Substitutions in a nanobody modelled against a bacterial iron-sulfur cluster carrier protein

The target was a bacterial iron-sulfur cluster carrier protein, with the sequence: MASDNEANLLPTPDQIESALEGVLDPELGVNIVALGLIYGIEVSPEGIVQLRMTMTTPACPLRTYLARQIAMQLSRIGGITGLRIEWVWDPPWTPEKMRPTARQQLGFPA

The starting binder, a nanobody numbered sequentially along its chain, was: EVQLVESGGGLVQAGGSLRLSCVASGITVSTSLIAWYRQPPGNERDWVATIVPAKIVYADSVKGRFTVSRDNAKNTLYLQMNSLEPEDTATYYCWDRGSYIWGQGTLVTVSS

A model of the two together, with the target as the first chain:
């Protein structure tokens, strides 16, 4: 290969965010990115994805369900060697964290 | 300051109906994300339905039997439960996503 660009096979946070749009919140039927549930994405040099995110429900089984769906979506991206999810509750989620189209779809005021 | 108060629970025979109420203060039900949950005796809380301004989403176990509605003038949500089965026996709660506040719950007992 003729250039150093091929040595940079790690995904960017934007690529990870795009893949996460494939993960739906089971209570609302809207993807977790559009709901504003992703508070932070970091990718280590080793290919470990670190997500800071919140949830729509306090129930423990839904946390496990979402983690599994996230892992499945991210497993399709080359260069990822691991996933760590930090579940956070601060700052509190509000409807204003949603993308405008999701907020309109769910009927929240602009 | 956010307060949710459920009522309307009681004893009903299988096949019967009940309507539960959730009266809210400190939030406006028409612009909030609120959910109904239930906790069967000796079990974890189960999701029943989620209410957002534009739509209502139901758990599969209650679709077609339970209906949520709002009375915005009274700042109140209702859960109309029809065709009740003994498996619907639980304490029913409403929950506000924005404040993480739970109501105190109302007990529904369905006898066979």
């Amino acid at each position: 290969m003729a250039s150093d660009n091929e040595a940079n096979l790690l995904p960017t946070p934007d690529q990870i965010e795009s893949a996460l749009e494939g993960v739906l919140d089971p209570e609302l039927g809207v993807n977790i990115v559009a709901l504003g549930l992703i508070y932070g994405i970091e990718v280590s040099p080793e290919g470990i994805v670190q997500l800071r995110m919140t949830m729509t429900t306090p129930a423990c089984p839904l946390r496990t369900y979402l983690a599994r769906q996230i892992a499945m979506q991210l497993s399709r991206i080359g260069g990822i060697t691991g996933l760590r999810i930090e579940w956070v509750w601060d700052p509190p989620w509000t409807p204003e964290k949603m993308r405008p189209t999701a907020r309109q779809q769910l009927g929240f005021p602009a | 300051e956010v307060q949710l108060v459920e009522s309307g629970g009681g004893l009903v025979q299988a096949g019967g109906s009940l309507r539960l109420s959730c009266v809210a203060s400190g939030i406006t039900v028409s612009t909030s994300l609120i959910a109904w949950y239930r906790q069967p005796p000796g079990n974890e809380r189960d999701w029943v339905a989620t209410i957002v301004p534009a739509k209502i989403v139901y758990a599969d176990s209650v679709k077609g039997r339970f209906t949520v509605s709002r009375d915005n003038a009274k700042n109140t949500l209702y859960l109309q439960m029809n065709s009740l089965e003994p498996e619907d026996t639980a304490t029913y709660y409403c929950w506000d996503r924005g404040s993480y506040i739970w109501g105190q719950g109302t007990l529904v007992t369905v006898s066979s």

All structures and binding outcomes below were predicted from models of the target–binder complex, and none was measured.

In round 1, variant T50P behaved as a compromised binder in the prediction, relative to the starting design that served as the reference. Neither could be placed reliably on the target, so contacts could not explain the difference. Binder position 50 lies in the strand leading into CDR2, where proline would remove a backbone hydrogen-bond donor and might distort the sheet.

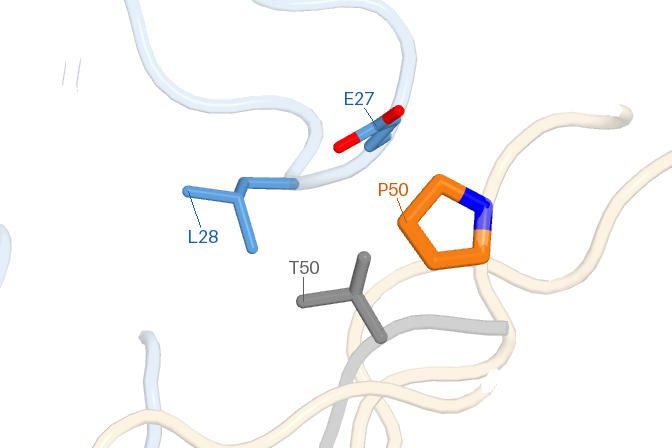
T50P near target Glu27 and Leu28, with the old side chain in gray, the new one in orange and target residues in blue. Here and below, any dashes link polar atoms that lie close in one sampled model; the text follows the consensus of the predictions, so the two can differ.

In round 2, the P53H variant was predicted to be less able to bind the target. Its placement also remained uncertain. Proline restricts the backbone, so exchanging it for histidine may have loosened the CDR2 loop.

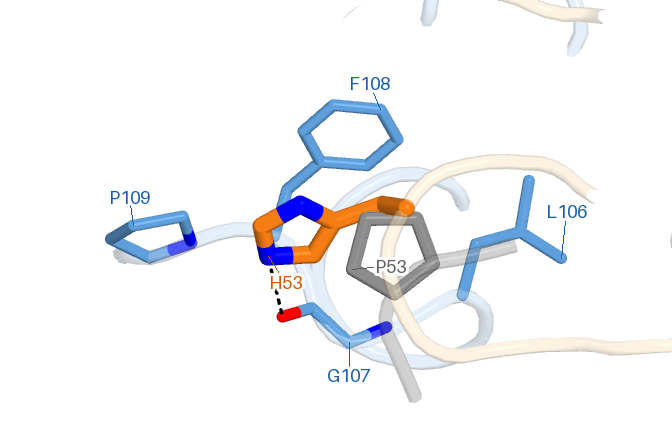
P53H with target Leu106, Gly107, Phe108 and Pro109.

For G98D in round 3, predicted binding was down. The substitution put a negative charge in CDR3 and removed the conformational freedom of glycine. Either could have been costly, but the models were too uncertain to distinguish them.

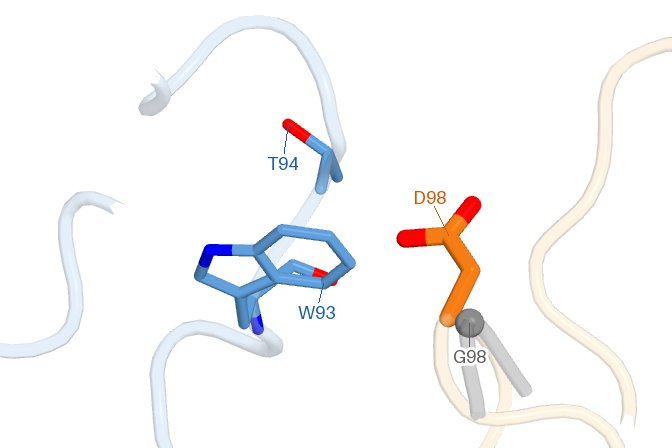
G98D with target Trp93 and Thr94.

Round 4 combined P53L and K55Y, and the variant was modelled as a poorer binder than the reference. CDR2 lost its proline and a positive charge in exchange for two bulky, largely nonpolar side chains. No dependable interface emerged to account for the decline.

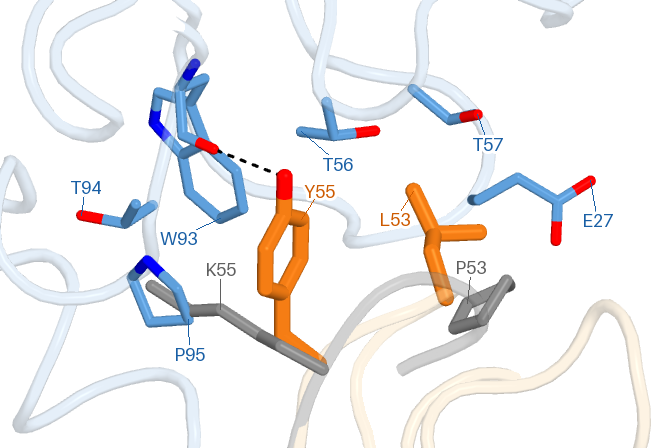
P53L and K55Y, with the old binder laid onto the new pose, shown with target Glu27, Thr56, Thr57 and Trp93 to Pro95.

In round 5, T31S with V52I was expected to leave the nanobody less able to bind. Both were conservative changes, removing a methyl group in CDR1 and adding one in CDR2. The binding mode stayed unresolved, and the loss could not be assigned to either.

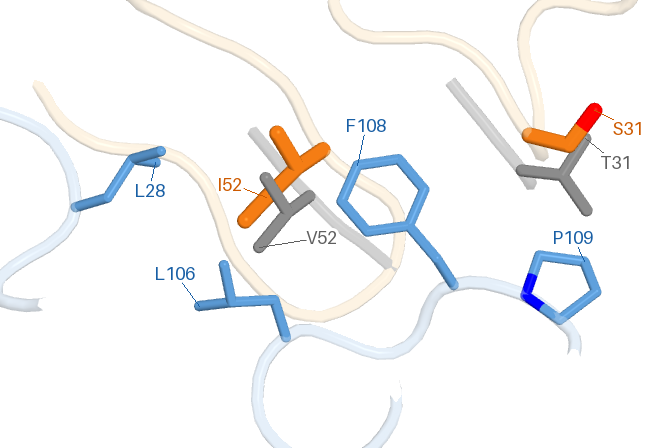
T31S and V52I with target Leu28, Leu106, Phe108 and Pro109.

For L33K and A54S in round 6, the computed call was that binding fell. A hydrophobic CDR1 side chain became charged, and a small CDR2 side chain gained a hydroxyl. Lysine is costly to bury, although there was no trustworthy pose to show whether that mattered here.

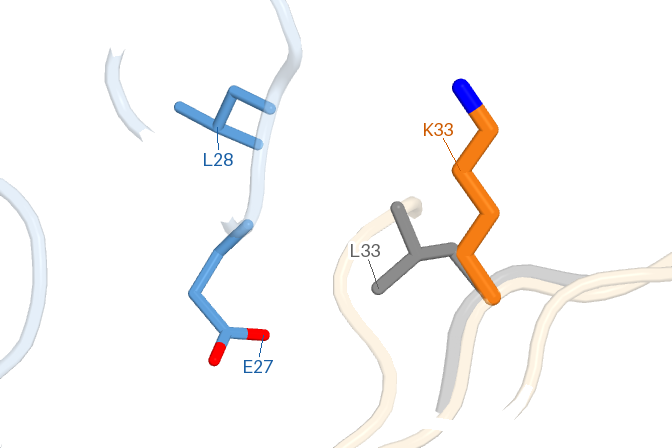
L33K with target Glu27 and Leu28, the old binder laid onto the new pose.

In round 7, variant L33F behaved in the models as a binder roughly equivalent to the reference. Phenylalanine kept this CDR1 position hydrophobic while enlarging it, which may explain why it was tolerated. It did not settle the binder on the target, and leucine was kept.

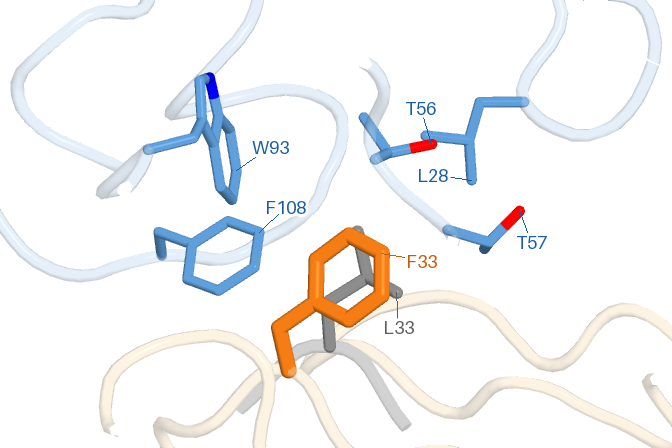
L33F with target Leu28, Thr56, Thr57, Trp93 and Phe108.

In round 8, the A54S and K55V variant was predicted to bind less well. These neighbouring CDR2 substitutions added a hydroxyl and replaced a long, charged side chain with a short, branched one. Again there were no reliable contacts to interpret.

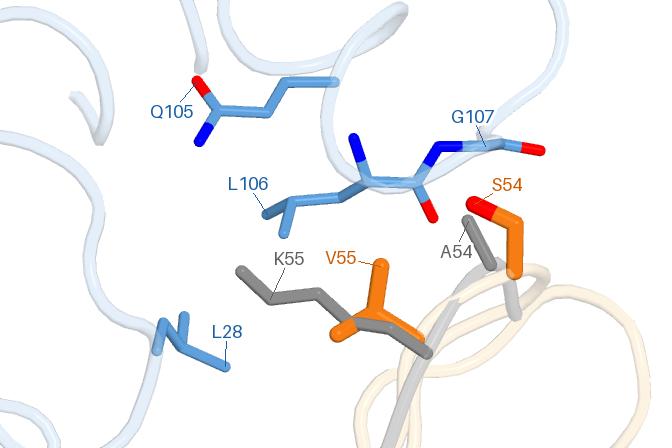
A54S and K55V with target Leu28, Gln105, Leu106 and Gly107.

With T50E and R97L in round 9, modelled binding went down. Adding an acid in CDR2 and removing a base from CDR3 made the binder more negative, which might have been unfavorable against a target with many acidic residues. The complex was too poorly defined to support more than that guess.

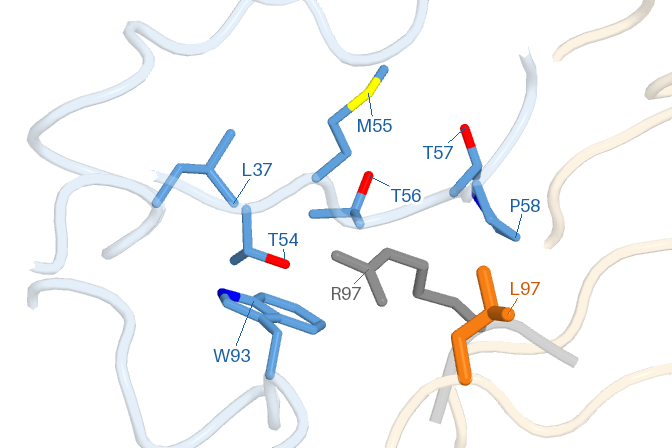
R97L with target Leu37, Thr54 to Pro58 and Trp93.

Round 10 paired S32L with P53Y and gave a variant predicted to be a compromised binder. Both substitutions added bulk, in CDR1 and CDR2 respectively, without producing a credible pose. As in the earlier rounds that replaced binder Pro53, lost loop rigidity was a possible cause.

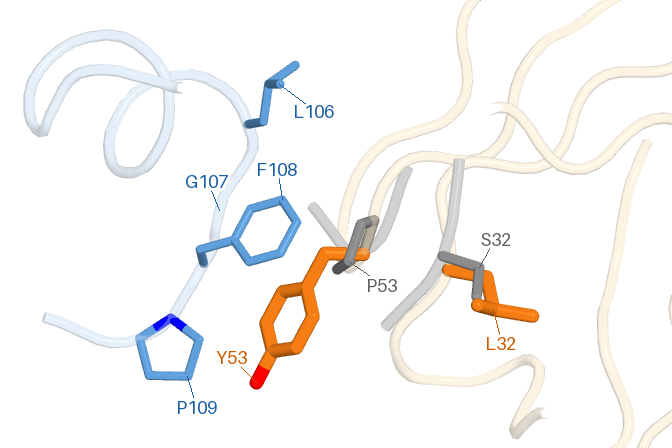
S32L and P53Y with target Leu106, Gly107, Phe108 and Pro109.

In round 11, S32D with L33R was computed to leave the binder less able to engage the target. The pair placed opposite charges side by side in CDR1, at the expense of a hydrophobic leucine. Contacts offered no explanation, and the starting design remained the reference.

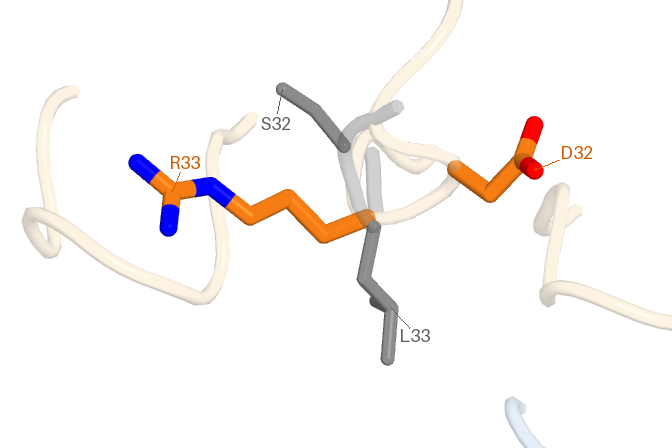
S32D and L33R, with the old binder laid onto the new pose and no target residue close enough to be drawn.

For R97V and Y100R in round 12, predicted binding was up. The nanobody now took a well-defined position on the target, with both new CDR3 residues at the interface. Binder Val97 lay against target Trp93, and binder Arg100 rested on target Pro92. A compact hydrophobic side chain plausibly suited the tryptophan ring better than a long, charged one, while arginine could offer its aliphatic stem or flat guanidinium group to the proline. Because the substitutions arrived together, neither could be credited alone. Both were carried forward in the new reference.

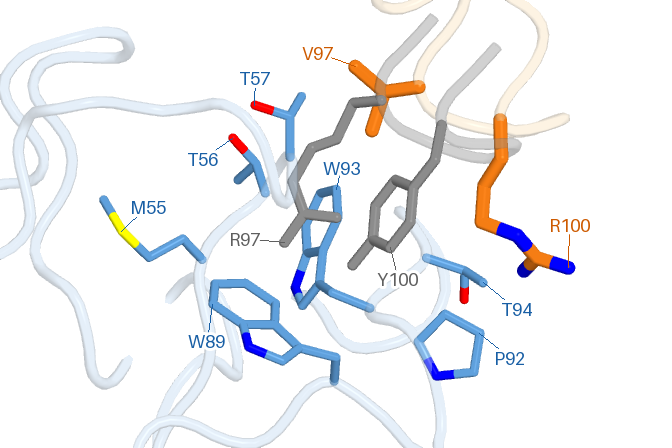
R97V and Y100R with target Met55, Thr56, Thr57, Trp89, Pro92, Trp93 and Thr94.

In round 13, the variant carrying L33N and P53V behaved as a severely compromised binder in the prediction. In the reference, binder Leu33 sat against target Leu28, Trp93 and Phe108, and binder Pro53 lay on target Gly107 and Phe108. After the substitutions, the binder no longer had a reliable placement. Polar asparagine was probably a poor match for that hydrophobic cluster, and valine could not constrain CDR2 as proline did, but their separate costs were unknown. Both were discarded.

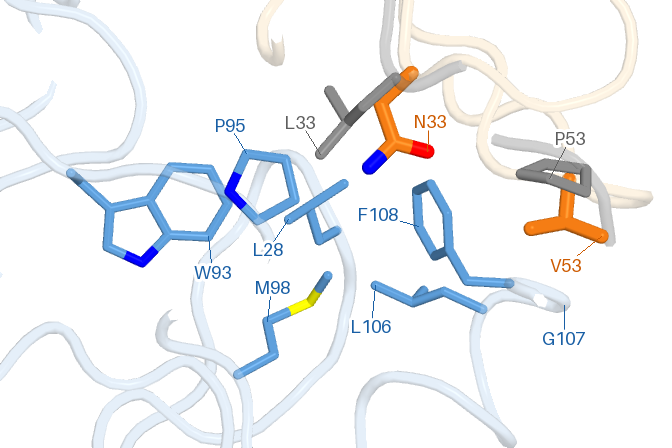
L33N and P53V, with the variant laid onto the earlier design's pose, shown with target residues including Leu28, Trp93, Leu106, Gly107 and Phe108.

In round 14, the V52S variant was predicted to be better able to bind the target. Binder Val52, in CDR2, had made nonpolar contact with target Leu106 and Phe108. Serine gave up the Phe108 contact but stayed against Leu106 and formed a hydrogen bond to its backbone, suggesting that a small polar group suited this spot better than a purely hydrophobic one. The interface also adjusted elsewhere. Binder Thr50 gained a hydrogen bond to the backbone of target Glu27, binder Trp95 gained one to target Thr57, and binder Lys55 came to rest on target Leu106. Binder Leu33, meanwhile, drew away from target Trp93 and Phe108. The benefit may therefore have reflected a reseating of the binder as well as the serine's own bond. This variant became the reference.

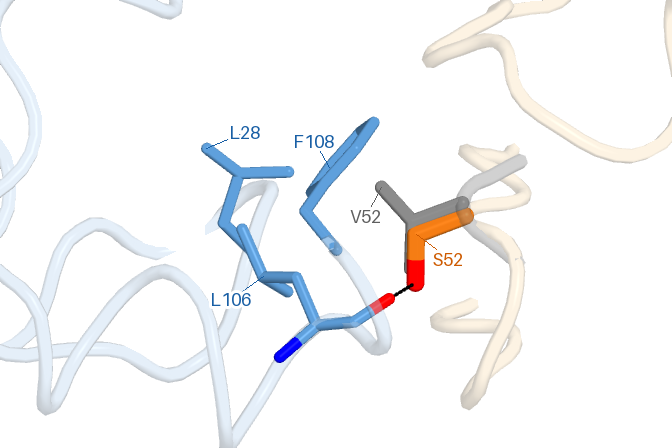
V52S with target Leu28, Leu106 and Phe108.

For P53L and K55H in round 15, computed binding was sharply down. Binder Pro53 had covered target Gly107 and Phe108, while binder Lys55 had hydrogen-bonded to the backbone of target Leu28 and lain along Leu106. The variant could not be positioned with confidence. Histidine may have been too short to reproduce the lysine's bond, and leucine may have disturbed the turn of CDR2, though the round did not separate these effects. The reference was unchanged.

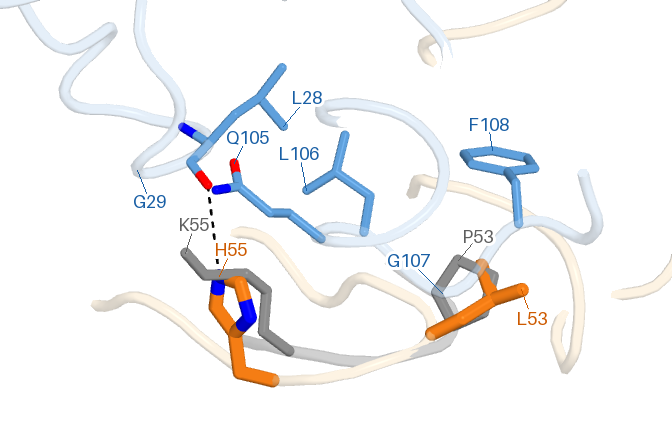
P53L and K55H with target Leu28, Gly29 and Gln105 to Phe108.

In round 16, the variant with S32A and R100K was modelled as a weaker binder. Binder position 32 only grazed target Phe108, whether it held serine or alanine. The visible change was in CDR3, where Arg100 had rested on target Pro92 and Lys100 merely brushed target Thr56 and Trp93. Since lysine kept the positive charge, the shape of arginine may have been what mattered, although a cost from losing the serine hydroxyl could not be excluded. Neither substitution was kept.

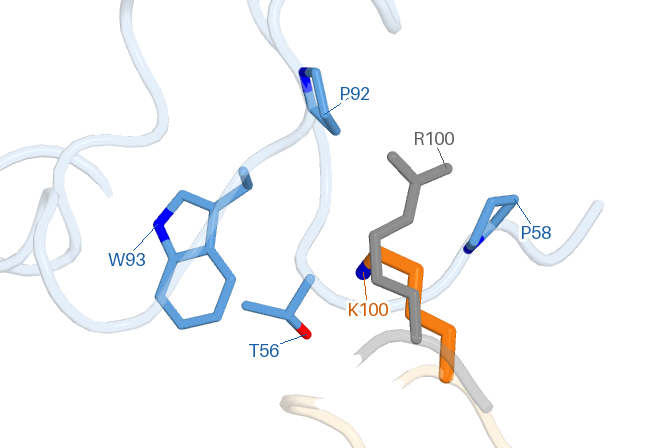
R100K with target Thr56, Pro58, Pro92 and Trp93.

In round 17, V57I with W95N was expected to leave the nanobody better able to bind. In CDR2, binder Ile57 lay against target Glu27 and Leu28 as valine had, and its extra methyl group may have filled the space more fully. In CDR3, binder Trp95 had hydrogen-bonded to target Thr57 and pressed on Thr57 and Pro58, whereas Asn95 made no consistent contact. Binder Lys55 also lost its contact with target Leu106. The contacts thus did not readily explain the gain, and neither substitution was tested alone, but the tryptophan appeared dispensable in this combination. Both were retained in the new reference.

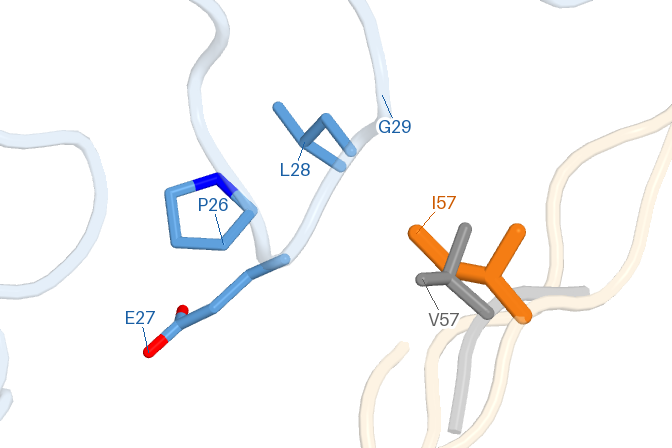
V57I with target Pro26, Glu27, Leu28 and Gly29.

For S52G in round 18, predicted binding fell steeply. Binder Ser52 had sat against target Leu106 and hydrogen-bonded to its backbone, while glycine lost that bond and scarcely reached the residue. The damage spread along CDR2, as binder Ala54 lost its packing against target Leu106 and binder Lys55 lost its hydrogen bond to the backbone of target Leu28. Together with V52S, this suggested that serine helped through its hydroxyl and by steadying the loop, rather than through small size alone. Serine was kept.

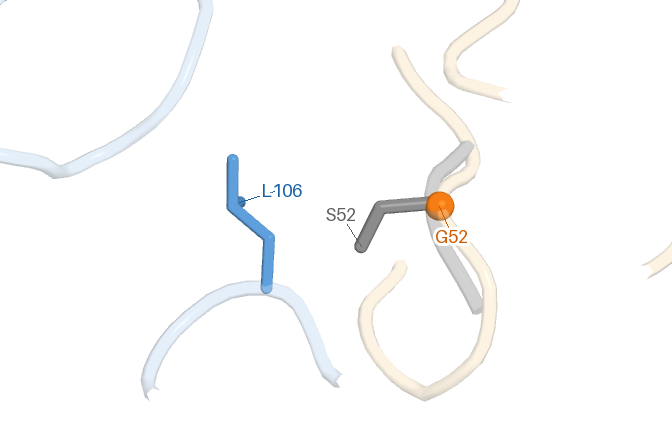
S52G with target Leu106.

The best design overall was the round 17 variant, which carried V52S, V57I, W95N, R97V and Y100R. It had a confidently modelled interface and was predicted to bind far better than the starting nanobody. Its sequence was: EVQLVESGGGLVQAGGSLRLSCVASGITVSTSLIAWYRQPPGNERDWVATISPAKIIYADSVKGRFTVSRDNAKNTLYLQMNSLEPEDTATYYCNDVGSRIWGQGTLVTVSS

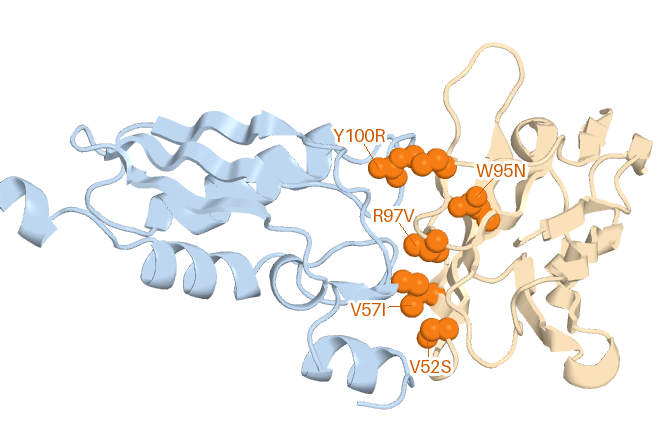
The whole final complex, with the target in pale blue, the binder in pale orange and side chains that differ from the start as orange spheres.

Taken together, the predictions favored a binder whose CDR2 read the exposed backbone of the target around Glu27, Leu28 and Leu106. The clearest preference was for a small hydrogen-bonding side chain at binder position 52, where serine outperformed both valine and glycine. Next to it, binder Pro53 lay on target Gly107 and Phe108, and binder Ala54 touched Leu106 and shared a backbone-to-backbone hydrogen bond with it. Binder Thr50 and Lys55 bonded to the backbones of target Glu27 and Leu28, respectively. Aliphatic side chains completed this region, with binder Ile57 on Glu27 and Leu28, and binder Leu33 on Leu28 and, once again in the best design, Phe108.

In CDR3, the models favored a compact hydrophobic residue at position 97 against target Thr56 and Trp93, together with arginine at position 100 on target Pro92. Between them, binder Gly98 made a backbone-to-backbone hydrogen bond with target Thr56. Framework residues, which were never varied, also took part: binder Tyr37 hydrogen-bonded to target Glu27 and Thr57, Trp47 lay against Glu27, and Trp102 lay against Thr57.

The predictions argued against glycine at binder position 52, proline at 50, aspartate at 98 and replacement of Pro53, although the position 50 and 98 results came from uncertain poses. More tentatively, since these changes were only made in pairs, they disfavored polar or charged residues at position 33, replacement of Lys55, and lysine in place of Arg100.